The target is a Crp/Fnr family transcriptional regulator from Lentzea.

Target sequence: MESTVAPQLLAPQPPAPQPLTPQRLAVQRPVLTPAQESWRRFARSLEPVEFGRGDVLLRLGVPTEELFVLRSGKAKTCVTSSDGRELVLDFHCANEVVVEPTLFDAAPSVSTTVAITDVRAGRISRADLTKWLVLCPEITERLLGCIARRQRESHRMRMDVVQLDAPARLAKALLRLAGRFGSDRFGTDRRGSLLMVEDLTQEELGQYVGSRRDTVNKTLADFAQRGWISIERKSIFLTDPAQLSRRVRVGMPAVPKQR

Starting nanobody, numbered sequentially along the chain: QVQLQESGGGLVQPGSSLRLSCAASGFNFEDYVLHWVRQAPGKGPEWVSSIIFFGIIENYATSVKGRFSISRDNPSKTLYLQMNSLRPEDSAVYYCARDGDDDDDWWRDWAAYRGQGTQVTVSS

Backbone model:
Amino acid sequence: MESTVAPQLLAPQPPAPQPLTPQRLAVQRPVLTPAQESWRRFARSLEPVEFGRGDVLLRLGVPTEELFVLRSGKAKTCVTSSDGRELVLDFHCANEVVVEPTLFDAAPSVSTTVAITDVRAGRISRADLTKWLVLCPEITERLLGCIARRQRESHRMRMDVVQLDAPARLAKALLRLAGRFGSDRFGTDRRGSLLMVEDLTQEELGQYVGSRRDTVNKTLADFAQRGWISIERKSIFLTDPAQLSRRVRVGMPAVPKQR
Amino acid sequence: QVQLQESGGGLVQPGSSLRLSCAASGFNFEDYVLHWVRQAPGKGPEWVSSIIFFGIIENYATSVKGRFSISRDNPSKTLYLQMNSLRPEDSAVYYCARDGDDDDDWWRDWAAYRGQGTQVTVSS
């Protein structure tokens, strides 16, 4: 039975102390393409799971049978060399996929993914994901895109170790991570100047860029002295991202950029 | 304005089947992901199942996979949960819930768009 509403009910109603009112949910949402909307619906239909700081999402040597889409919090994917040194292959934040390629090629995981903060995520098994990949090509294309971008980033990081000194690698990492980790939605320009990296230790940053902790510490202190960043507790604010970008310079002789 | 009303619960023996229904109004039903969530006394909420794409694609909690089936009928604006091979641990209040409009994690706020629930009790 359709509700019959007089034309005067188009006027806004006074606030009511009612539960389940949608007015406070009239949040600005970007206009999504059909593919983006399909991804959003997929991600929001997954089984909710939670991890505390330090909990393992994917464990080295265990066949991977599921993937995760993060909804909040941060995680890292790391490997340990035979001499016990840890390397961070990537960090993960909200709206990003945690997936090991071994999900698709039946090999044991070569890395471990662990929560850096409390994490909320959606999970899906390989078997259930297969239904989505067949029925929704948009999801397949999105996952292939994620894997392709990760492969390109791995290639770039190998080149960075050859071509850039440690401060340049750190500056590049800060710029990349701040673009992903902002307190607002991803990939969008922040209102104001709050490009920042948070929730990461200096040790983790060193493991990510291939530098020792003391080198990271000295480099961050230098960037702060120059006014390029501002450090507050566990947050690194990028106060002059243009200068950080100039420090990264690629394809030039190894001439340090002037402070 | 968003209204959801669950029905079809009851007391049944282990191994029995029940079919829950959820009548929805106040929103464009076919545009939303819909969920079933259950909550046993003294426990936190547990996600059971979700459905999108006019009933073509569904996801299930591991504990109910193969026994429960979610479906939707968009013309009647009704969500269903067919529960087969019921076990005592399935006893709970079952809620239907509508996905949220914003980018926030709907699971955090699952109760914002839900009905009153329907009790399912499985006892020998």

All structures and binding effects described here are computed, not measured.

## Step 1

What happens when the nanobody receives I52T, I57L, D105N and R108Y together?

The variant ranks worse and is set aside. In the starting binder, I52 and I57 of CDR2 lie against target W132, and in CDR3, D105 forms salt bridges with target R71 and R120 while R108 sits near the like-charged R120. The variant cannot be placed reliably on the target, so its contacts are unknown and no single substitution can be blamed.

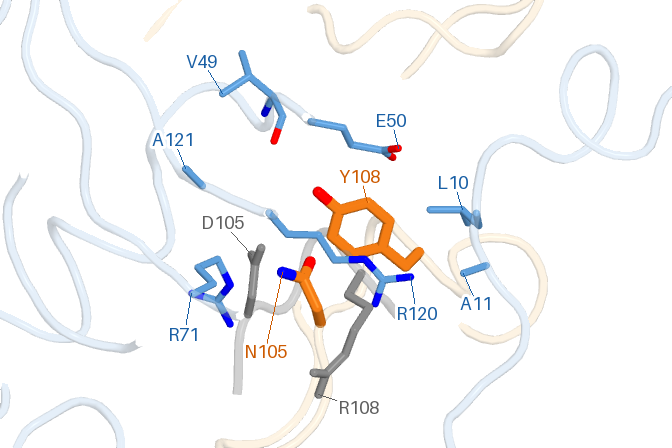
R108Y and D105N near target R71 and R120, with old side chains in gray, new ones in orange and target residues in blue. Each close-up shows one of several predicted models, with close polar atoms joined by dashes; the text follows the consensus of the predictions, so the two can differ.

## Step 2

How does I57L fare alone?

It is predicted to bind far better, and the variant becomes the parent sequence. Isoleucine and leucine both rest against the target's helical residues W132 and L135, so the contacts do not explain the size of the gain. Leucine branches farther from the backbone and may fit this hydrophobic patch more comfortably.

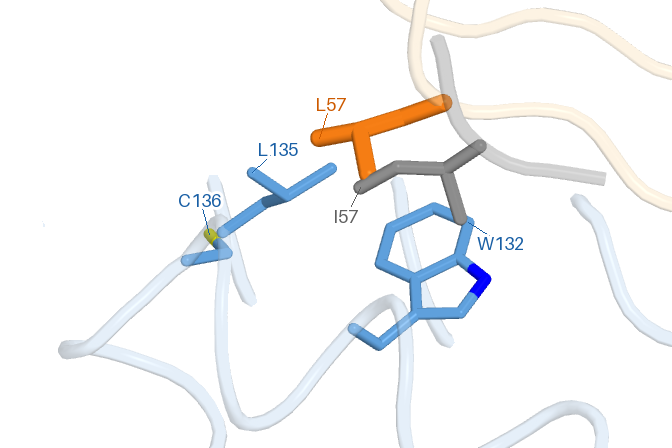
I57L beside target W132, L135 and C136.

## Step 3

What does W107F, a change of aromatic ring in CDR3, do?

The ranking is about the same, and the parent sequence keeps W107. The binder shifts on the target, but either ring lies against target P48, on a strand. The smaller ring seems sufficient to cover that proline.

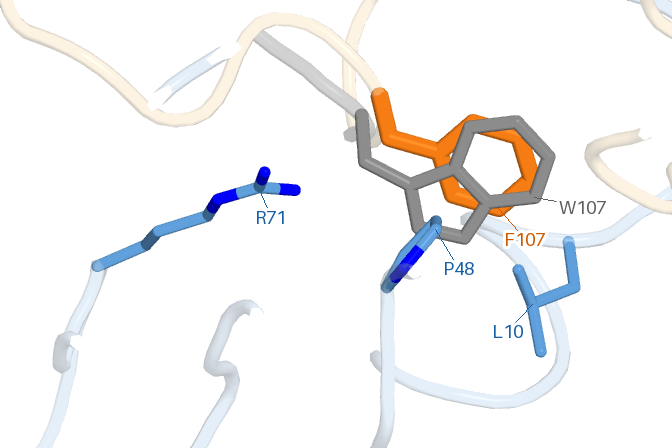
W107F with target L10, P48 and R71.

## Step 4

Does removing a CDR3 charge with D109S matter?

The predicted effect is neutral, so the substitution is not kept. Neither aspartate nor serine holds a steady contact with the target here. Elsewhere, binder G100 gains a backbone hydrogen bond to target R44 and binder D104 meets target R185, without evident benefit.

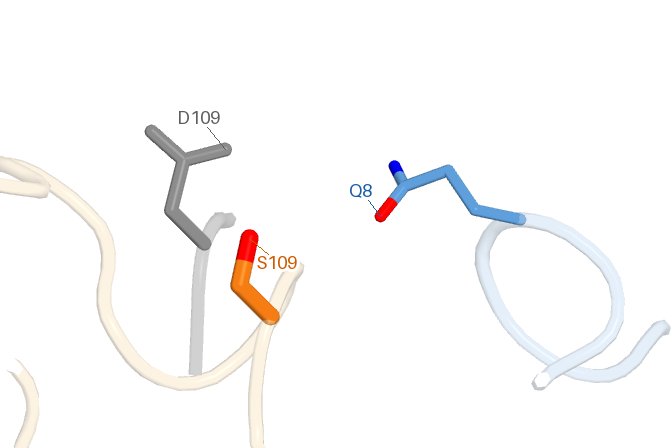
D109S shown with target Q8.

## Step 5

What follows from the same exchange earlier in CDR3, D99S?

This variant comes out far behind in the prediction and is dropped. Binder D99 forms salt bridges with R40 and R44 on a target helix and also leans against R44, whereas the short, neutral serine only grazes R44.

The binder moves, and although its I52 gains contact with target S45, backbone hydrogen bonds are lost from binder G100 to target R40 and from binder D102 and D104 to target R44. The aspartate probably both pairs with the arginines and holds the rest of the loop in place.

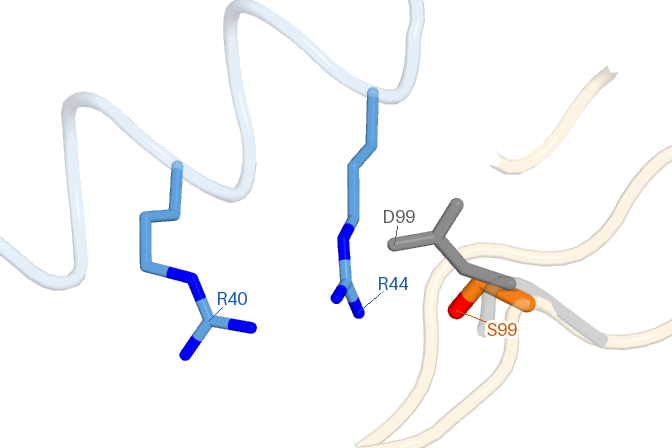
D99S beside target R40 and R44.

## Step 6

How does lengthening an acidic side chain in CDR1, with D31E, affect the design?

It ranks about level with the parent sequence, which stays unchanged. Either residue makes a backbone hydrogen bond to target R41, a contact that plausibly depends little on side-chain length.

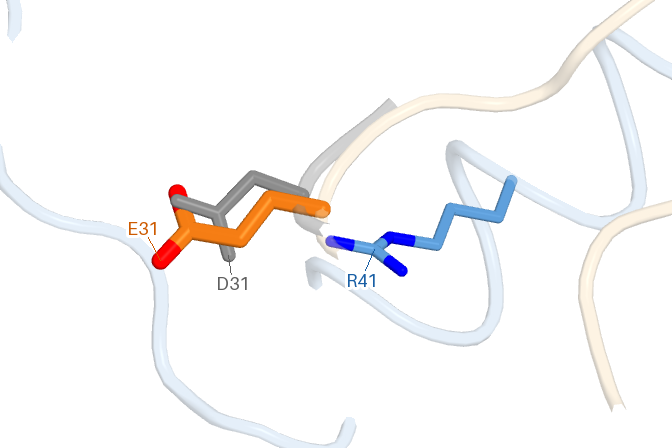
D31E next to target R41.

## Step 7

What is the combined effect of E58H, D99L, D101R and Y113F?

The predicted effect is strongly negative, and none is kept. In the parent sequence, E58 has a backbone hydrogen bond to target K131, D99 pairs with target R40 and R44, D101 brushes target R29 and R40, and Y113 has no steady contact.

No dependable arrangement of the new complex emerges. Losing D99 is a likely contributor, given step 5, and D101R may add repulsion near the target's arginines, but their shares cannot be separated from those of the other substitutions.

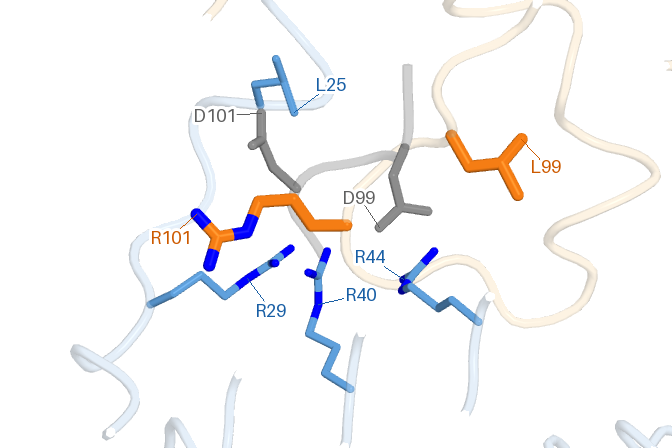
D101R and D99L with target R29, R40 and R44.

## Step 8

What comes of placing a proline in CDR2 with F53P?

The design ranks better and becomes the parent sequence. F53, which lay against target W132 and C136 in the starting complex, by now only skims target R41, while proline sits against that arginine. Its compact ring may fit the helix surface better or steady the loop.

Binder D103 also reaches target F186, though near the like-charged D184. Binder D31 loses its hydrogen bond to target R41, and binder V33 its contact with target S45, so the gain may reflect several adjustments.

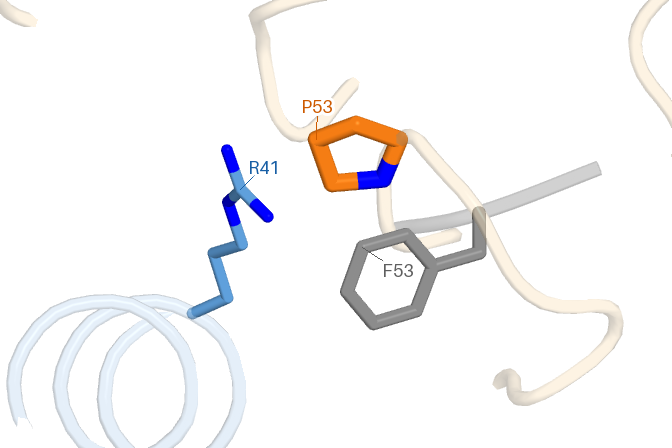
F53P beside target R41, with the old binder laid onto the new pose.

## Step 9

With P53 in place, how does W107F fare?

Again the prediction is essentially unchanged, and W107 stays. Phenylalanine takes over the contact with target P48, supporting the idea that this site accepts either aromatic ring.

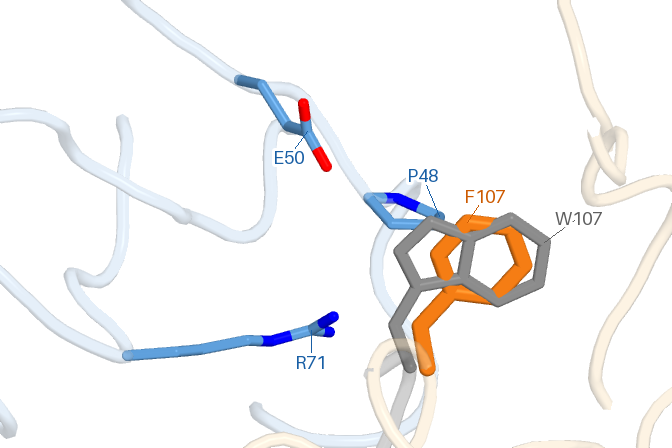
W107F with target P48, E50 and R71.

## Step 10

And what does D109S do in this parent sequence?

It comes out about even and is not adopted. This time binder D109 has a salt bridge with target R24, which serine gives up. The binder shifts and its E58 gains a salt bridge with target K131. The new pairing may offset the old, or neither may matter much.

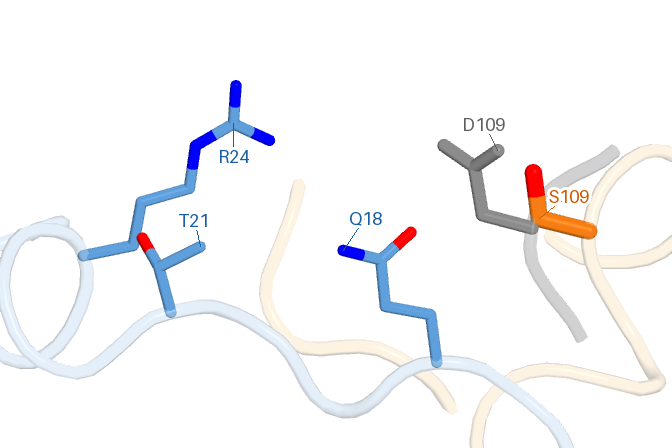
D109S with target Q18, T21 and R24.

## Step 11

What is the effect of Y113N at the end of CDR3?

The variant is predicted to bind about as well, so Y113 remains. Tyrosine makes only glancing contact with target L20 and L25, and asparagine has no steady partner, so there seems little to lose. Binder D103 also leaves the vicinity of target D184, with no net gain.

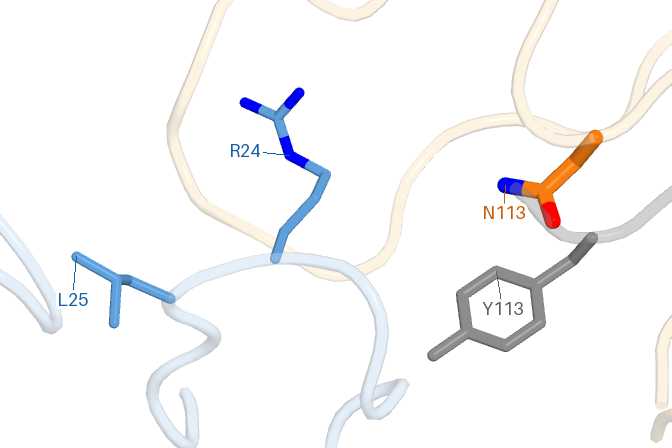
Y113N shown with target R24 and L25.

## Step 12

How does the design respond to R108W?

The ranking hardly moves, and the parent sequence retains R108. That arginine lies against target R120 despite their shared charge, and tryptophan removes the contact along with the likely repulsion.

As the binder repositions, its D31 gains a backbone hydrogen bond to target R41, and its E58 and D103 form salt bridges with target K131 and R40, respectively. Binder D102 and D104 lose backbone hydrogen bonds, and D105 no longer rests against target R71. These changes may roughly cancel.

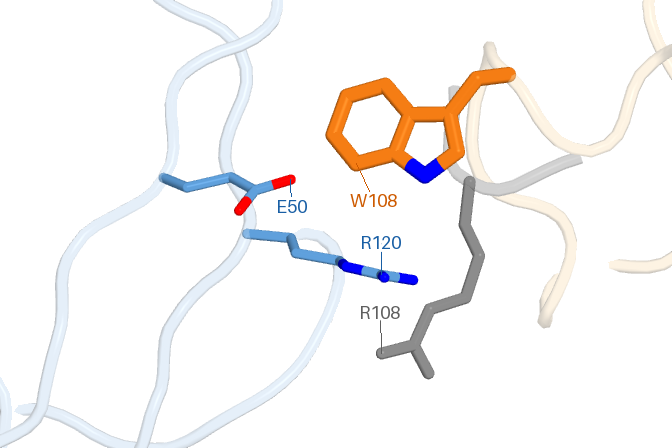
R108W with target E50 and R120, the old binder overlaid on the new pose.

## Step 13

What do E58A, G100S, D105N and R108Y do together?

They are predicted to make binding worse and are discarded. Binder N105 still touches target R71 but lacks the aspartate's salt bridges to R71 and R120. Binder Y108 lies against target R120, and A58 only grazes target W132. Binder S100 hydrogen-bonds to target R44, replacing glycine's backbone bond to R40.

The binder shifts, and target R40 pairs with binder D101 instead of D99. Weaker charge pairing is a plausible cause. D105N and R108Y also appeared in step 1, but neither is tested alone.

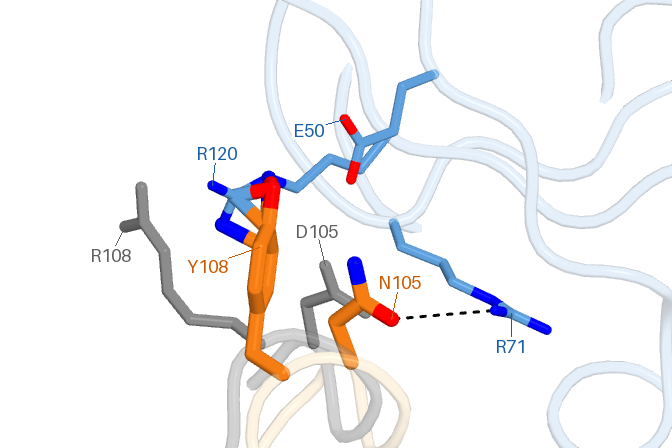
D105N and R108Y near target E50, R71 and R120.

## Step 14

What results from combining V33L, F54N, I56L and W107F?

The variant comes out ahead in the prediction, and all four are carried forward. Binder V33 touched target R41, whereas the longer L33 lies against R44 and S45. Binder N54 gives up phenylalanine's contact with target R41, L56 just reaches target L135, and F107 stays on target P48.

Binder I52 loses contact with target R41, while framework T62 gains hydrogen bonds to target E47 and R123. Since W107F alone was neutral, the gain probably involves the other substitutions, though none is isolated.

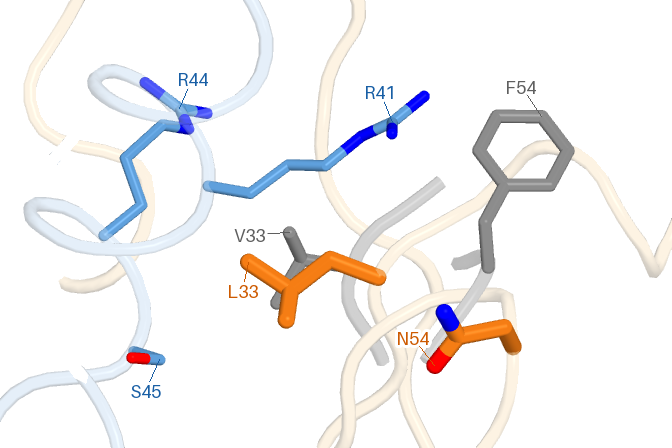
V33L and F54N with target R41, R44 and S45.

## The resulting design

The best design overall carries V33L, F53P, F54N, I56L, I57L and W107F, and it ranks far better than the starting nanobody, with a confidently predicted interface.

Final sequence: QVQLQESGGGLVQPGSSLRLSCAASGFNFEDYLLHWVRQAPGKGPEWVSSIIPNGLLENYATSVKGRFSISRDNPSKTLYLQMNSLRPEDSAVYYCARDGDDDDDWFRDWAAYRGQGTQVTVSS

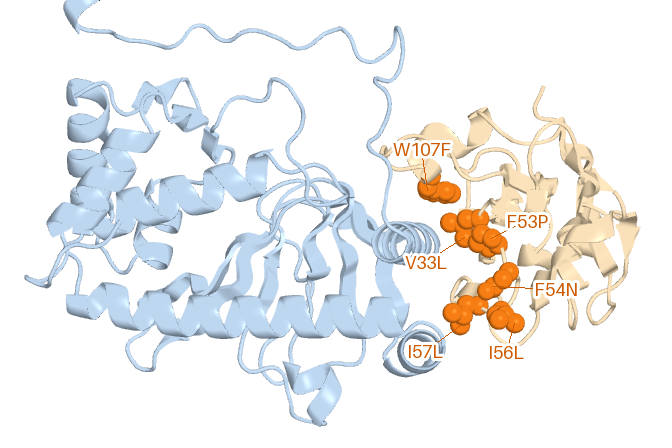
The whole final complex, with the target in pale blue, the binder in pale orange and side chains that differ from the start as orange spheres.

The predictions favor an acidic CDR3 facing the target's arginines. The clearest case is binder D99, paired with target R40 and R44 and accompanied by backbone hydrogen bonds along the loop and by binder W106 against R44. Binder D105, paired with target R71 and R120, also seems worth keeping, although that evidence comes from combined substitutions.

Along the target's helices, the predictions favor nonpolar side chains of the appropriate shape: leucine at binder position 57 against target W132 and L135, proline at 53 against R41 and, less certainly, leucine at 33 against R44 and S45. Tryptophan or phenylalanine serves at 107 against target P48. Binder W47, N59, T62 and K65 add nonpolar contact, hydrogen bonding and a salt bridge to target D128, but are never varied.

The single substitutions tried at binder positions 31, 108, 109 and 113 make little predicted difference. What the predictions discourage is removing the charge at 99, and probably at 105 as well.